# Tuning a minibinder against a fungal BAG domain-containing protein

The starting design is a 65-residue minibinder that rests two helices against a helical face of its target, a BAG domain-containing protein from Agaricomycetes. Every structure and binding effect described here is a computer prediction, not a measurement.

Target sequence: MALNIKWGRDRFTLQLPPPDTPLGVVRSVISDYTHLPPQSFKMVHSGAVMKDDAAPLSAYALRPNSTITVIGSADPLPTKPQPPAPATESTATSKIQSELVQVRDNLVPALETYLASKPSQENASVLKKEHIRLSEMLLQSLLRLDSVHTEPDWESARLQRKEAVKELQMHLDRLDAGKHAL

Starting design: SELREIVRDLLAYYLARGLNLGSEPAQYYLWRRKKQLGVSKEEFRRIMEEVFREFGVDNPPIYDR

Modelled complex:
Amino acid sequence: MALNIKWGRDRFTLQLPPPDTPLGVVRSVISDYTHLPPQSFKMVHSGAVMKDDAAPLSAYALRPNSTITVIGSADPLPTKPQPPAPATESTATSKIQSELVQVRDNLVPALETYLASKPSQENASVLKKEHIRLSEMLLQSLLRLDSVHTEPDWESARLQRKEAVKELQMHLDRLDAGKHAL
Amino acid sequence: SELREIVRDLLAYYLARGLNLGSEPAQYYLWRRKKQLGVSKEEFRRIMEEVFREFGVDNPPIYDR
């Protein structure tokens, strides 16, 4: 009694659980084997994505020797996991505020230090590298904010994301305007 | 090219999240990379078209910057 799991070029088998077993159980076993976070991959059977972890396996017509194809891998770059839980407005606003806290606590002080620095022969290389580093990190934060899922009727989350994006762009504009000529 | 790899990485990042590169922040990011690397508008458009073709994604965003 086996399910065949196909993940890229890798294959393994599971014992076929009872038909009333929730799909989430199978997802957990696959997650453990692949070392992928549970929500970072899709499970496909007979050309259909199996999305409902609360649904029993019988709802997906799984039989002995059925094949489940796992689509996904360790994240490419940047290496952030897929959103793991069902998205809510509270989840979206928490992600936005967490990113802003990180930016304000870690990047803005470094930006202020860079802008206040006086260029010299001794620090020219360090300042050039710091400008590149700040630009990269602020841009990646901007992209993470843009990727936060929102629904059209989540007015608070959409406003918070829009305002956060503008704040990041302001920091990037300040960085560009204050670039030391070296 | 370095810009080509940047475009591949960004597209993969957005596609993994069910997004496309049409958003203003994605356009801003790509514009800054193009300028940073000194890539012409024509070469950038070519890179975008080729990368989108590699991923099997239609209609790359228009880049007018």
């Amino acid at each position: 009694m086996a399910l065949n799991i196909k993940w890229g070029r890798d294959r393994f088998t599971l014992q076929l659980p009872p038909p009333d077993t929730p799909l989430g159980v199978v997802r957990s076993v696959i997650s453990d084997y692949t070392h992928l976070p549970p929500q970072s991959f899709k499970m496909v059977h007979s050309g259909a994505v199996m999305k409902d972890d609360a649904a029993p396996l019988s709802a997906y017509a799984l039989r002995p020797n059925s094949t489940i194809t796992v689509i996904g891998s360790a994240d490419p770059l940047p290496t952030k996991p897929q959103p793991p839980a069902p998205a809510t407005e509270s989840t979206a606003t928490s992600k936005i505020q967490s990113e802003l806290v990180q930016v304000r606590d870690n990047l803005v002080p470094a930006l202020e230090t860079y802008l206040a620095s006086k260029p010299s022969q001794e620090n020219a290389s360090v300042l050039k590298k710091e400008h590149i580093r700040l630009s990269e990190m602020l841009l990646q934060s901007l992209l993470r904010l843009d990727s936060v899922h929102t629904e059209p009727d989540w007015e608070s989350a959409r406003l918070q994301r829009k305002e956060a994006v503008k704040e990041l762009q302001m920091h990037l504009d300040r960085l560009d305007a204050g670039k030391h000529a070296l | 090219s370095e810009l080509r790899e940047i475009v591949r990485d960004l597209l993969a990042y957005y596609l993994a999240r069910g997004l496309n590169l049409g958003s203003e922040p994605a356009q801003y990011y790509l514009w800054r990379r193009k300028k940073q690397l000194g890539v012409s508008k024509e070469e950038f458009r070519r890179i975008m078209e080729e990368v989108f073709r590699e991923f099997g994604v239609d209609n790359p965003p228009i880049y007018d910057r």

From the binder's first helix, L10 and Y14 lie against target L143, while Y13 hydrogen-bonds to target S147. Binder Y14 and the loop residue S23 both hydrogen-bond to target D146.

From the second helix, P25, Y28 and Y29 cover a hydrophobic patch made of target L139, L142, L143, V165 and L172. Around it, binder E24 and Y28 hydrogen-bond to target Q169 and D173, and binder R32 and R33 form salt bridges with target D176 and E136, respectively.

Each candidate is made from, and compared with, the reference, meaning the best design so far.

## Y13M and A16F

Together, Y13M and A16F in the first helix have a positive predicted effect, and this candidate becomes the reference. Methionine gives up the tyrosine's hydrogen bond and packing with target S147 and only grazes L143. Position 16 has no stable contact before or after. The binder shifts, but the contacts do not explain the gain, and neither mutation can be credited alone.

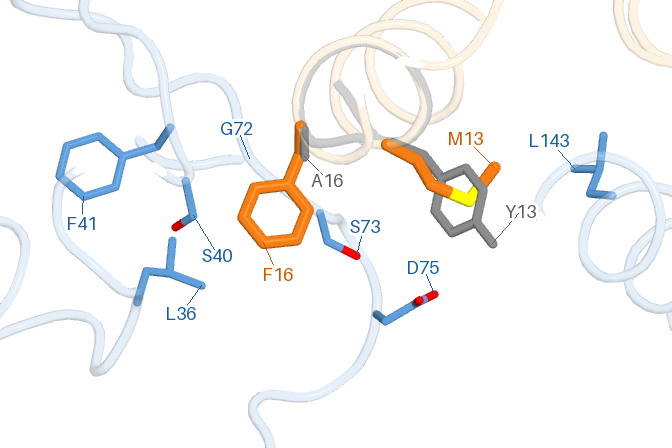
Y13M and A16F, with the old binder overlaid on the new pose: old side chains gray, new ones orange, and target residues, including L36, F41 and L143, blue. Each close-up shows one of several predicted models, with close polar atoms joined by dashes; the description keeps to bonds found in a majority of the models.

## Y28K and Y29F

For Y28K with Y29F, in the second helix, the predicted effect is strongly negative. The tyrosines cover target L139, L142, L143, Q169 and L172, and Y28 hydrogen-bonds to target D173. Without them, the binder cannot be placed reliably. Phenylalanine keeps a ring, so lysine seems the likelier culprit, though the pair cannot prove it.

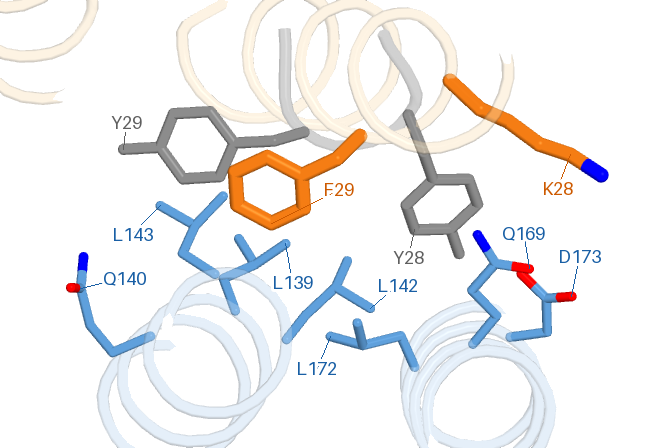
Y28K and Y29F, overlaid on the reference pose near target L139, L143, L172 and D173.

## D9E

Lengthening a first-helix acid with D9E is negative in the prediction, so aspartate stays. Neither side chain holds a consistent contact here. The binder moves, but the contacts offer no clear cause for the loss.

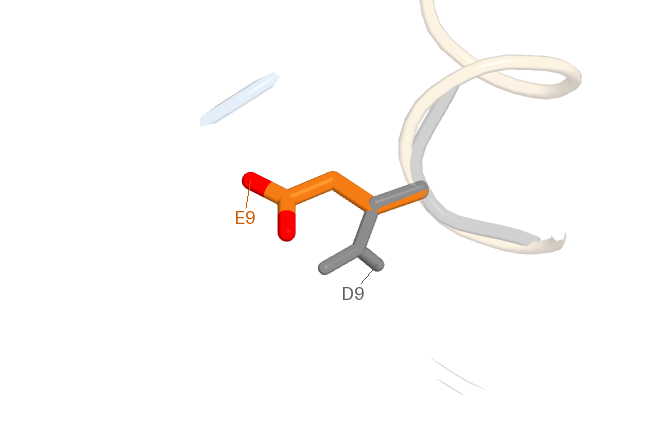
D9E, with the old binder overlaid on the new pose and no target residue near enough to draw.

## P25A

P25A, early in the second helix, brings a positive predicted effect and is carried forward. Alanine sits against the same target residues as proline: L142, D146 and V165. As the binder resettles, its Y28 gains packing against target D173, and its E24 loses the hydrogen bond to target Q169. A smaller residue without proline's backbone constraint may let the helix seat better.

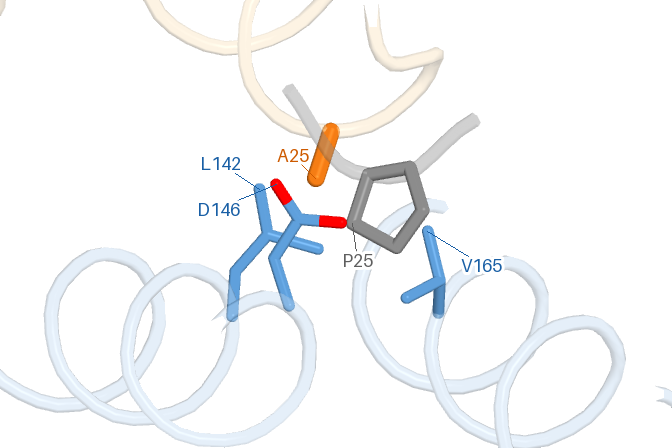
P25A beside target L142, D146 and V165.

## R17K

The predicted effect of R17K, in the first helix, is roughly neutral, and the reference keeps arginine. Arginine brushes target K42 and S147, whereas lysine brushes V29. Elsewhere, binder K35 gains a salt bridge to target D176, while binder Y28 loses its packing against D173. These changes may offset each other, and position 17 keeps its charge.

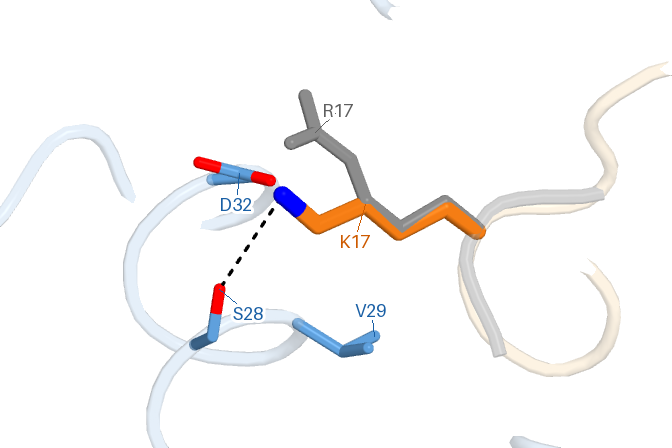
R17K near target S28, V29 and D32, with the old binder overlaid on the new pose.

## A26V

With A26V in the second helix, the predicted effect is positive, and valine joins the reference. Like alanine, it only skims target D146, but the binder repositions and its K35 forms a salt bridge with target D176. The benefit may be indirect, with a little extra bulk adjusting how the helix sits.

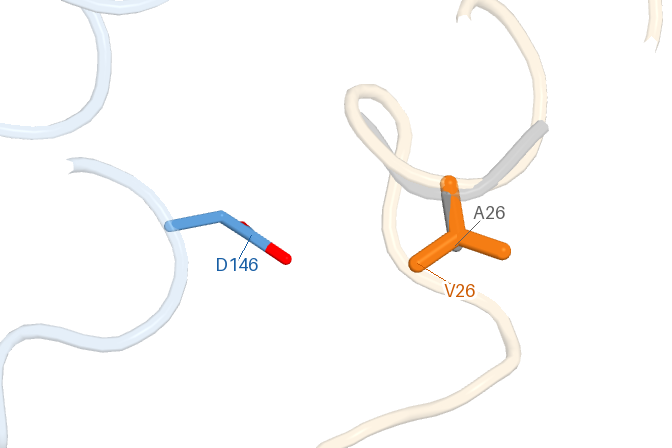
A26V near target D146, with the old binder overlaid on the new pose.

## L15R and N20E

Pairing L15R in the first helix with N20E in the loop gives a positive predicted effect, and both are kept. The old residues make glancing contact with target Q15 and D146, respectively, while the new ones have no lasting partner. Binder Y14 gains packing against target D146. Charged side chains may suit these peripheral positions, but their separate contributions are unknown.

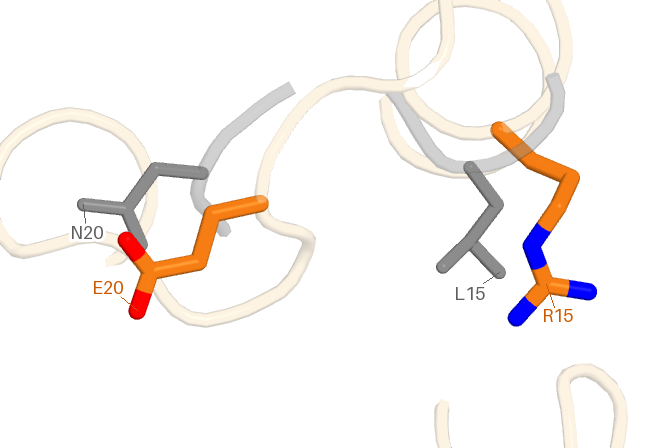
L15R and N20E, with the old binder overlaid on the new pose and no target residue near enough to draw.

## Y14K and R32D

Y14K in the first helix and R32D in the second are predicted to have a large negative effect. In the reference, Y14 hydrogen-bonds to target D146. R32 lies along target L139 and L172, hydrogen-bonds to S135 and the L172 backbone, and pairs with D176. The candidate has no dependable binding position, plausibly because it strips both sites and brings an acid toward an acidic surface.

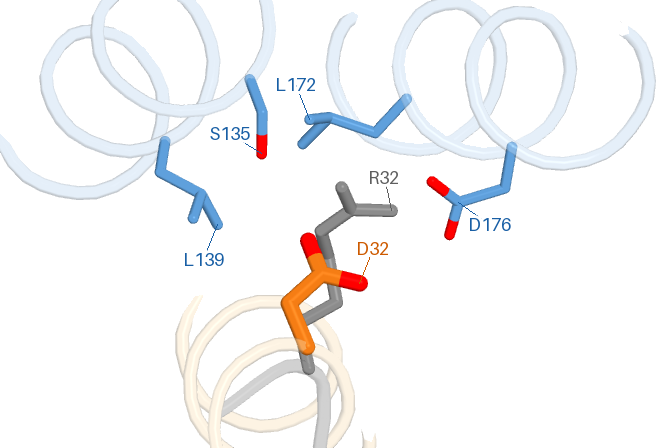
R32D, overlaid on the reference pose among target S135, L139, L172 and D176.

## S23T and Q36R

The prediction for S23T in the loop plus Q36R in the second helix is negative, so neither is kept. Threonine preserves the hydrogen bond to target D146 and adds packing there. Arginine trades glutamine's faint contacts with target P18, S135, E136 and L139 for a salt bridge to E136. These seemingly helpful contacts leave the loss unexplained.

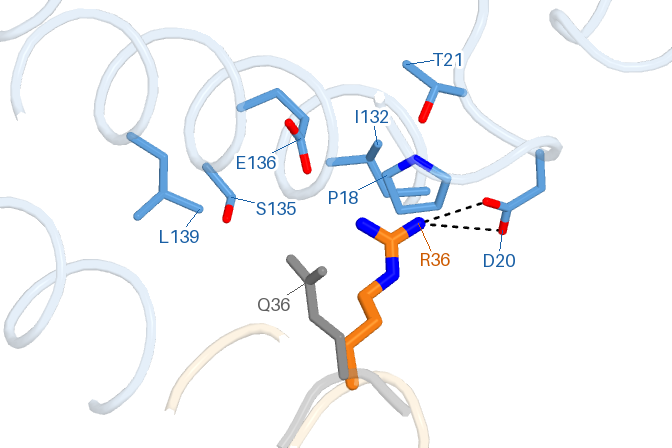
Q36R with nearby target residues, including P18, S135, E136 and L139.

## R32E

On its own, R32E has a negative predicted effect. Glutamate still rests against target L139, but it loses arginine's hydrogen bonds, L172 packing and D176 salt bridge. It also sits near the like-charged target D173, so repulsion probably adds to the cost of the missing contacts.

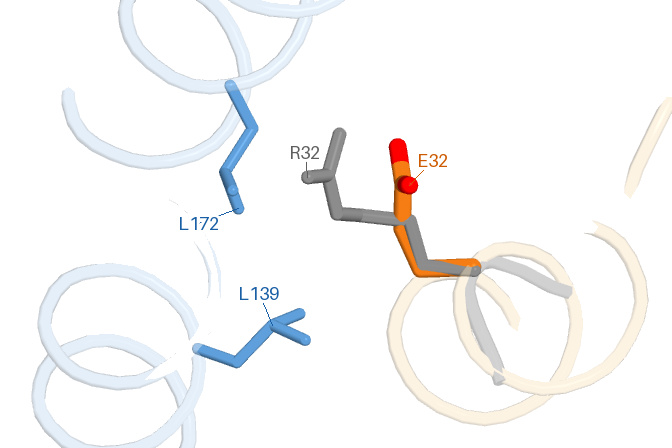
R32E near target L139 and L172, with the old binder overlaid on the new pose.

## Y28L

A strongly negative predicted effect follows from Y28L. Tyrosine spans target Q169, L172 and D173 and hydrogen-bonds to D173, whereas leucine reaches only Q169. The binder shifts, and its A25 loses contact with target V165. Hydrophobicity alone appears insufficient: the site probably needs the ring's reach, its hydroxyl, or both.

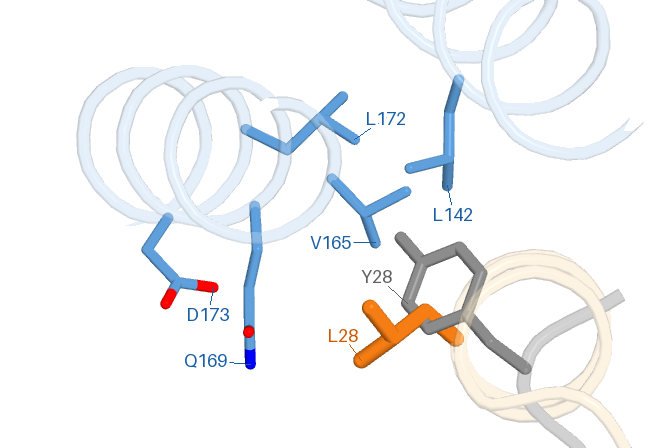
Y28L among target L142, V165, Q169, L172 and D173.

## R17G

Removing the side chain with R17G is strongly negative in the prediction. Arginine only grazes target Y33 and S147, and glycine G47 and S147, but the whole binder moves. Its Y14 lets go of target D146, and its L19 leaves S147. New salt bridges from binder E5 and D9 to target K42 do not compensate. Glycine may weaken the helix, and since lysine is tolerated, the lost charge may also matter.

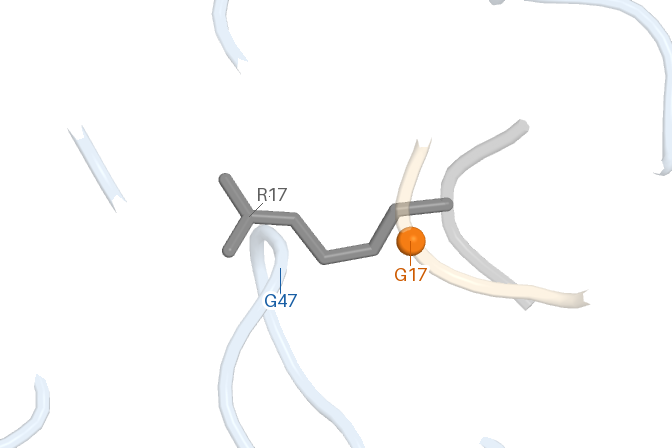
R17G near target G47, with the old binder overlaid on the new pose.

## V26I

V26I adds one carbon, and the predicted effect is negative. Both residues make only marginal contact with target D146, but the binder shifts and its R32 loses packing against target L139. Since valine outperforms both alanine and isoleucine, this position seems to prefer an intermediate size.

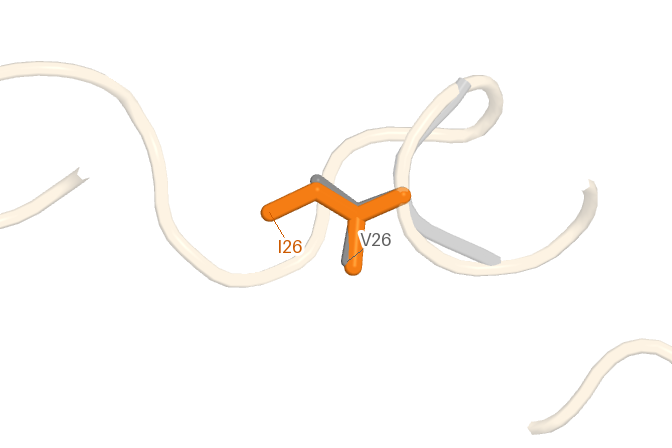
V26I, with the old binder overlaid on the new pose and no target residue near enough to draw.

## Y14A and R32K

Combining Y14A with R32K yields a negative predicted effect. Alanine loses the tyrosine's hold on target D146. Lysine forms salt bridges with target D173 and D176, but lacks arginine's hydrogen bonds to S135 and the L172 backbone. The shifted binder gains some packing, including M13 against target L143, while its A25 leaves V165. Either mutation could account for the decline.

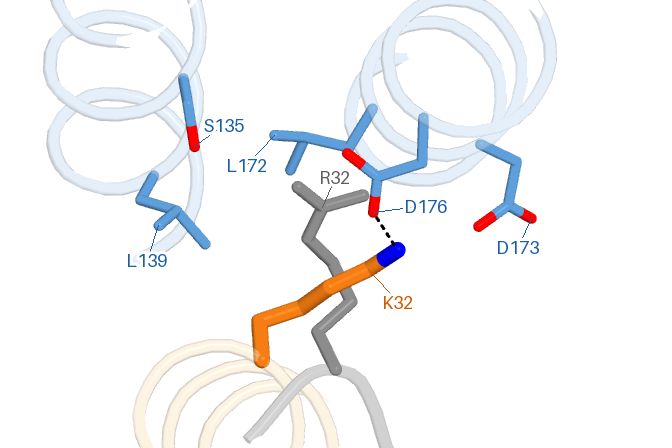
R32K among target S135, L139, L172, D173 and D176.

## R17Q and A25P

For R17Q together with the reversion A25P, the predicted effect is strongly negative, and the reference stands. Glutamine just brushes target S147, and proline keeps alanine's partners. The binder shifts, its E24 regains the hydrogen bond to target Q169, and its Y28 swaps packing on D173 for L142. This partly undoes the changes seen with P25A, though losing the charge at position 17 may contribute too.

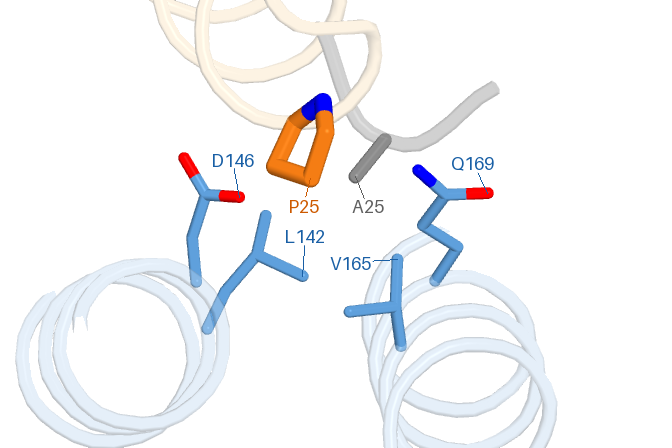
A25P beside target L142, D146, V165 and Q169.

## The final design and what the target wants

The best design carries Y13M, L15R, A16F, N20E, P25A and A26V. Their combined predicted effect relative to the start is strongly positive, and the interface is modelled with confidence.

Final design: SELREIVRDLLAMYRFRGLELGSEAVQYYLWRRKKQLGVSKEEFRRIMEEVFREFGVDNPPIYDR

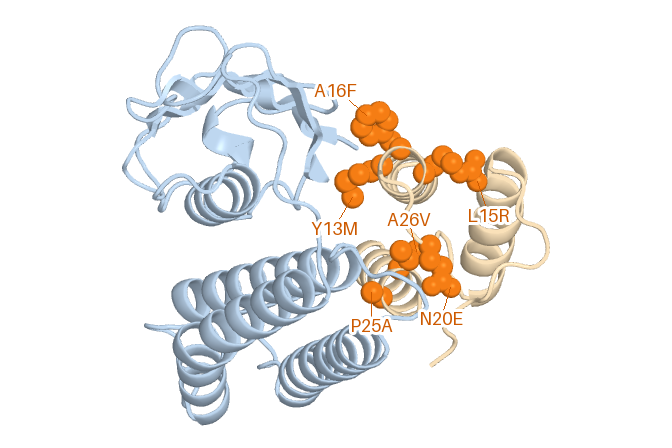
The final complex, with the target pale blue, the binder pale orange, and side chains that differ from the start as orange spheres.

The predictions favor an interface built around the binder's second helix. A small alanine at 25 fits against target L142, D146 and V165. Tyrosine at 28 supplies both packing and a hydrogen bond to target D173, while Y29 covers target L139 and L143. Arginine at 32 combines packing, hydrogen bonds and a salt bridge. Binder R33, K35 and R65 meet the target acids E136, D176 and D173, respectively, though none of the three is tested by mutation.

Alongside this helix, binder Y14 and S23 donate hydrogen bonds to target D146, L19 rests on target S147, and E2, I6 and D9 meet target M1. Positions with little direct contact matter too: the predictions favor valine at 26 and a positive residue at 17.

They disfavor an acid at 32, leucine at 28, glycine at 17, and even the small enlargements D9E and V26I. An added salt bridge does not guarantee better predicted binding. The favored designs keep their tyrosine and arginine anchors and adjust the residues around them.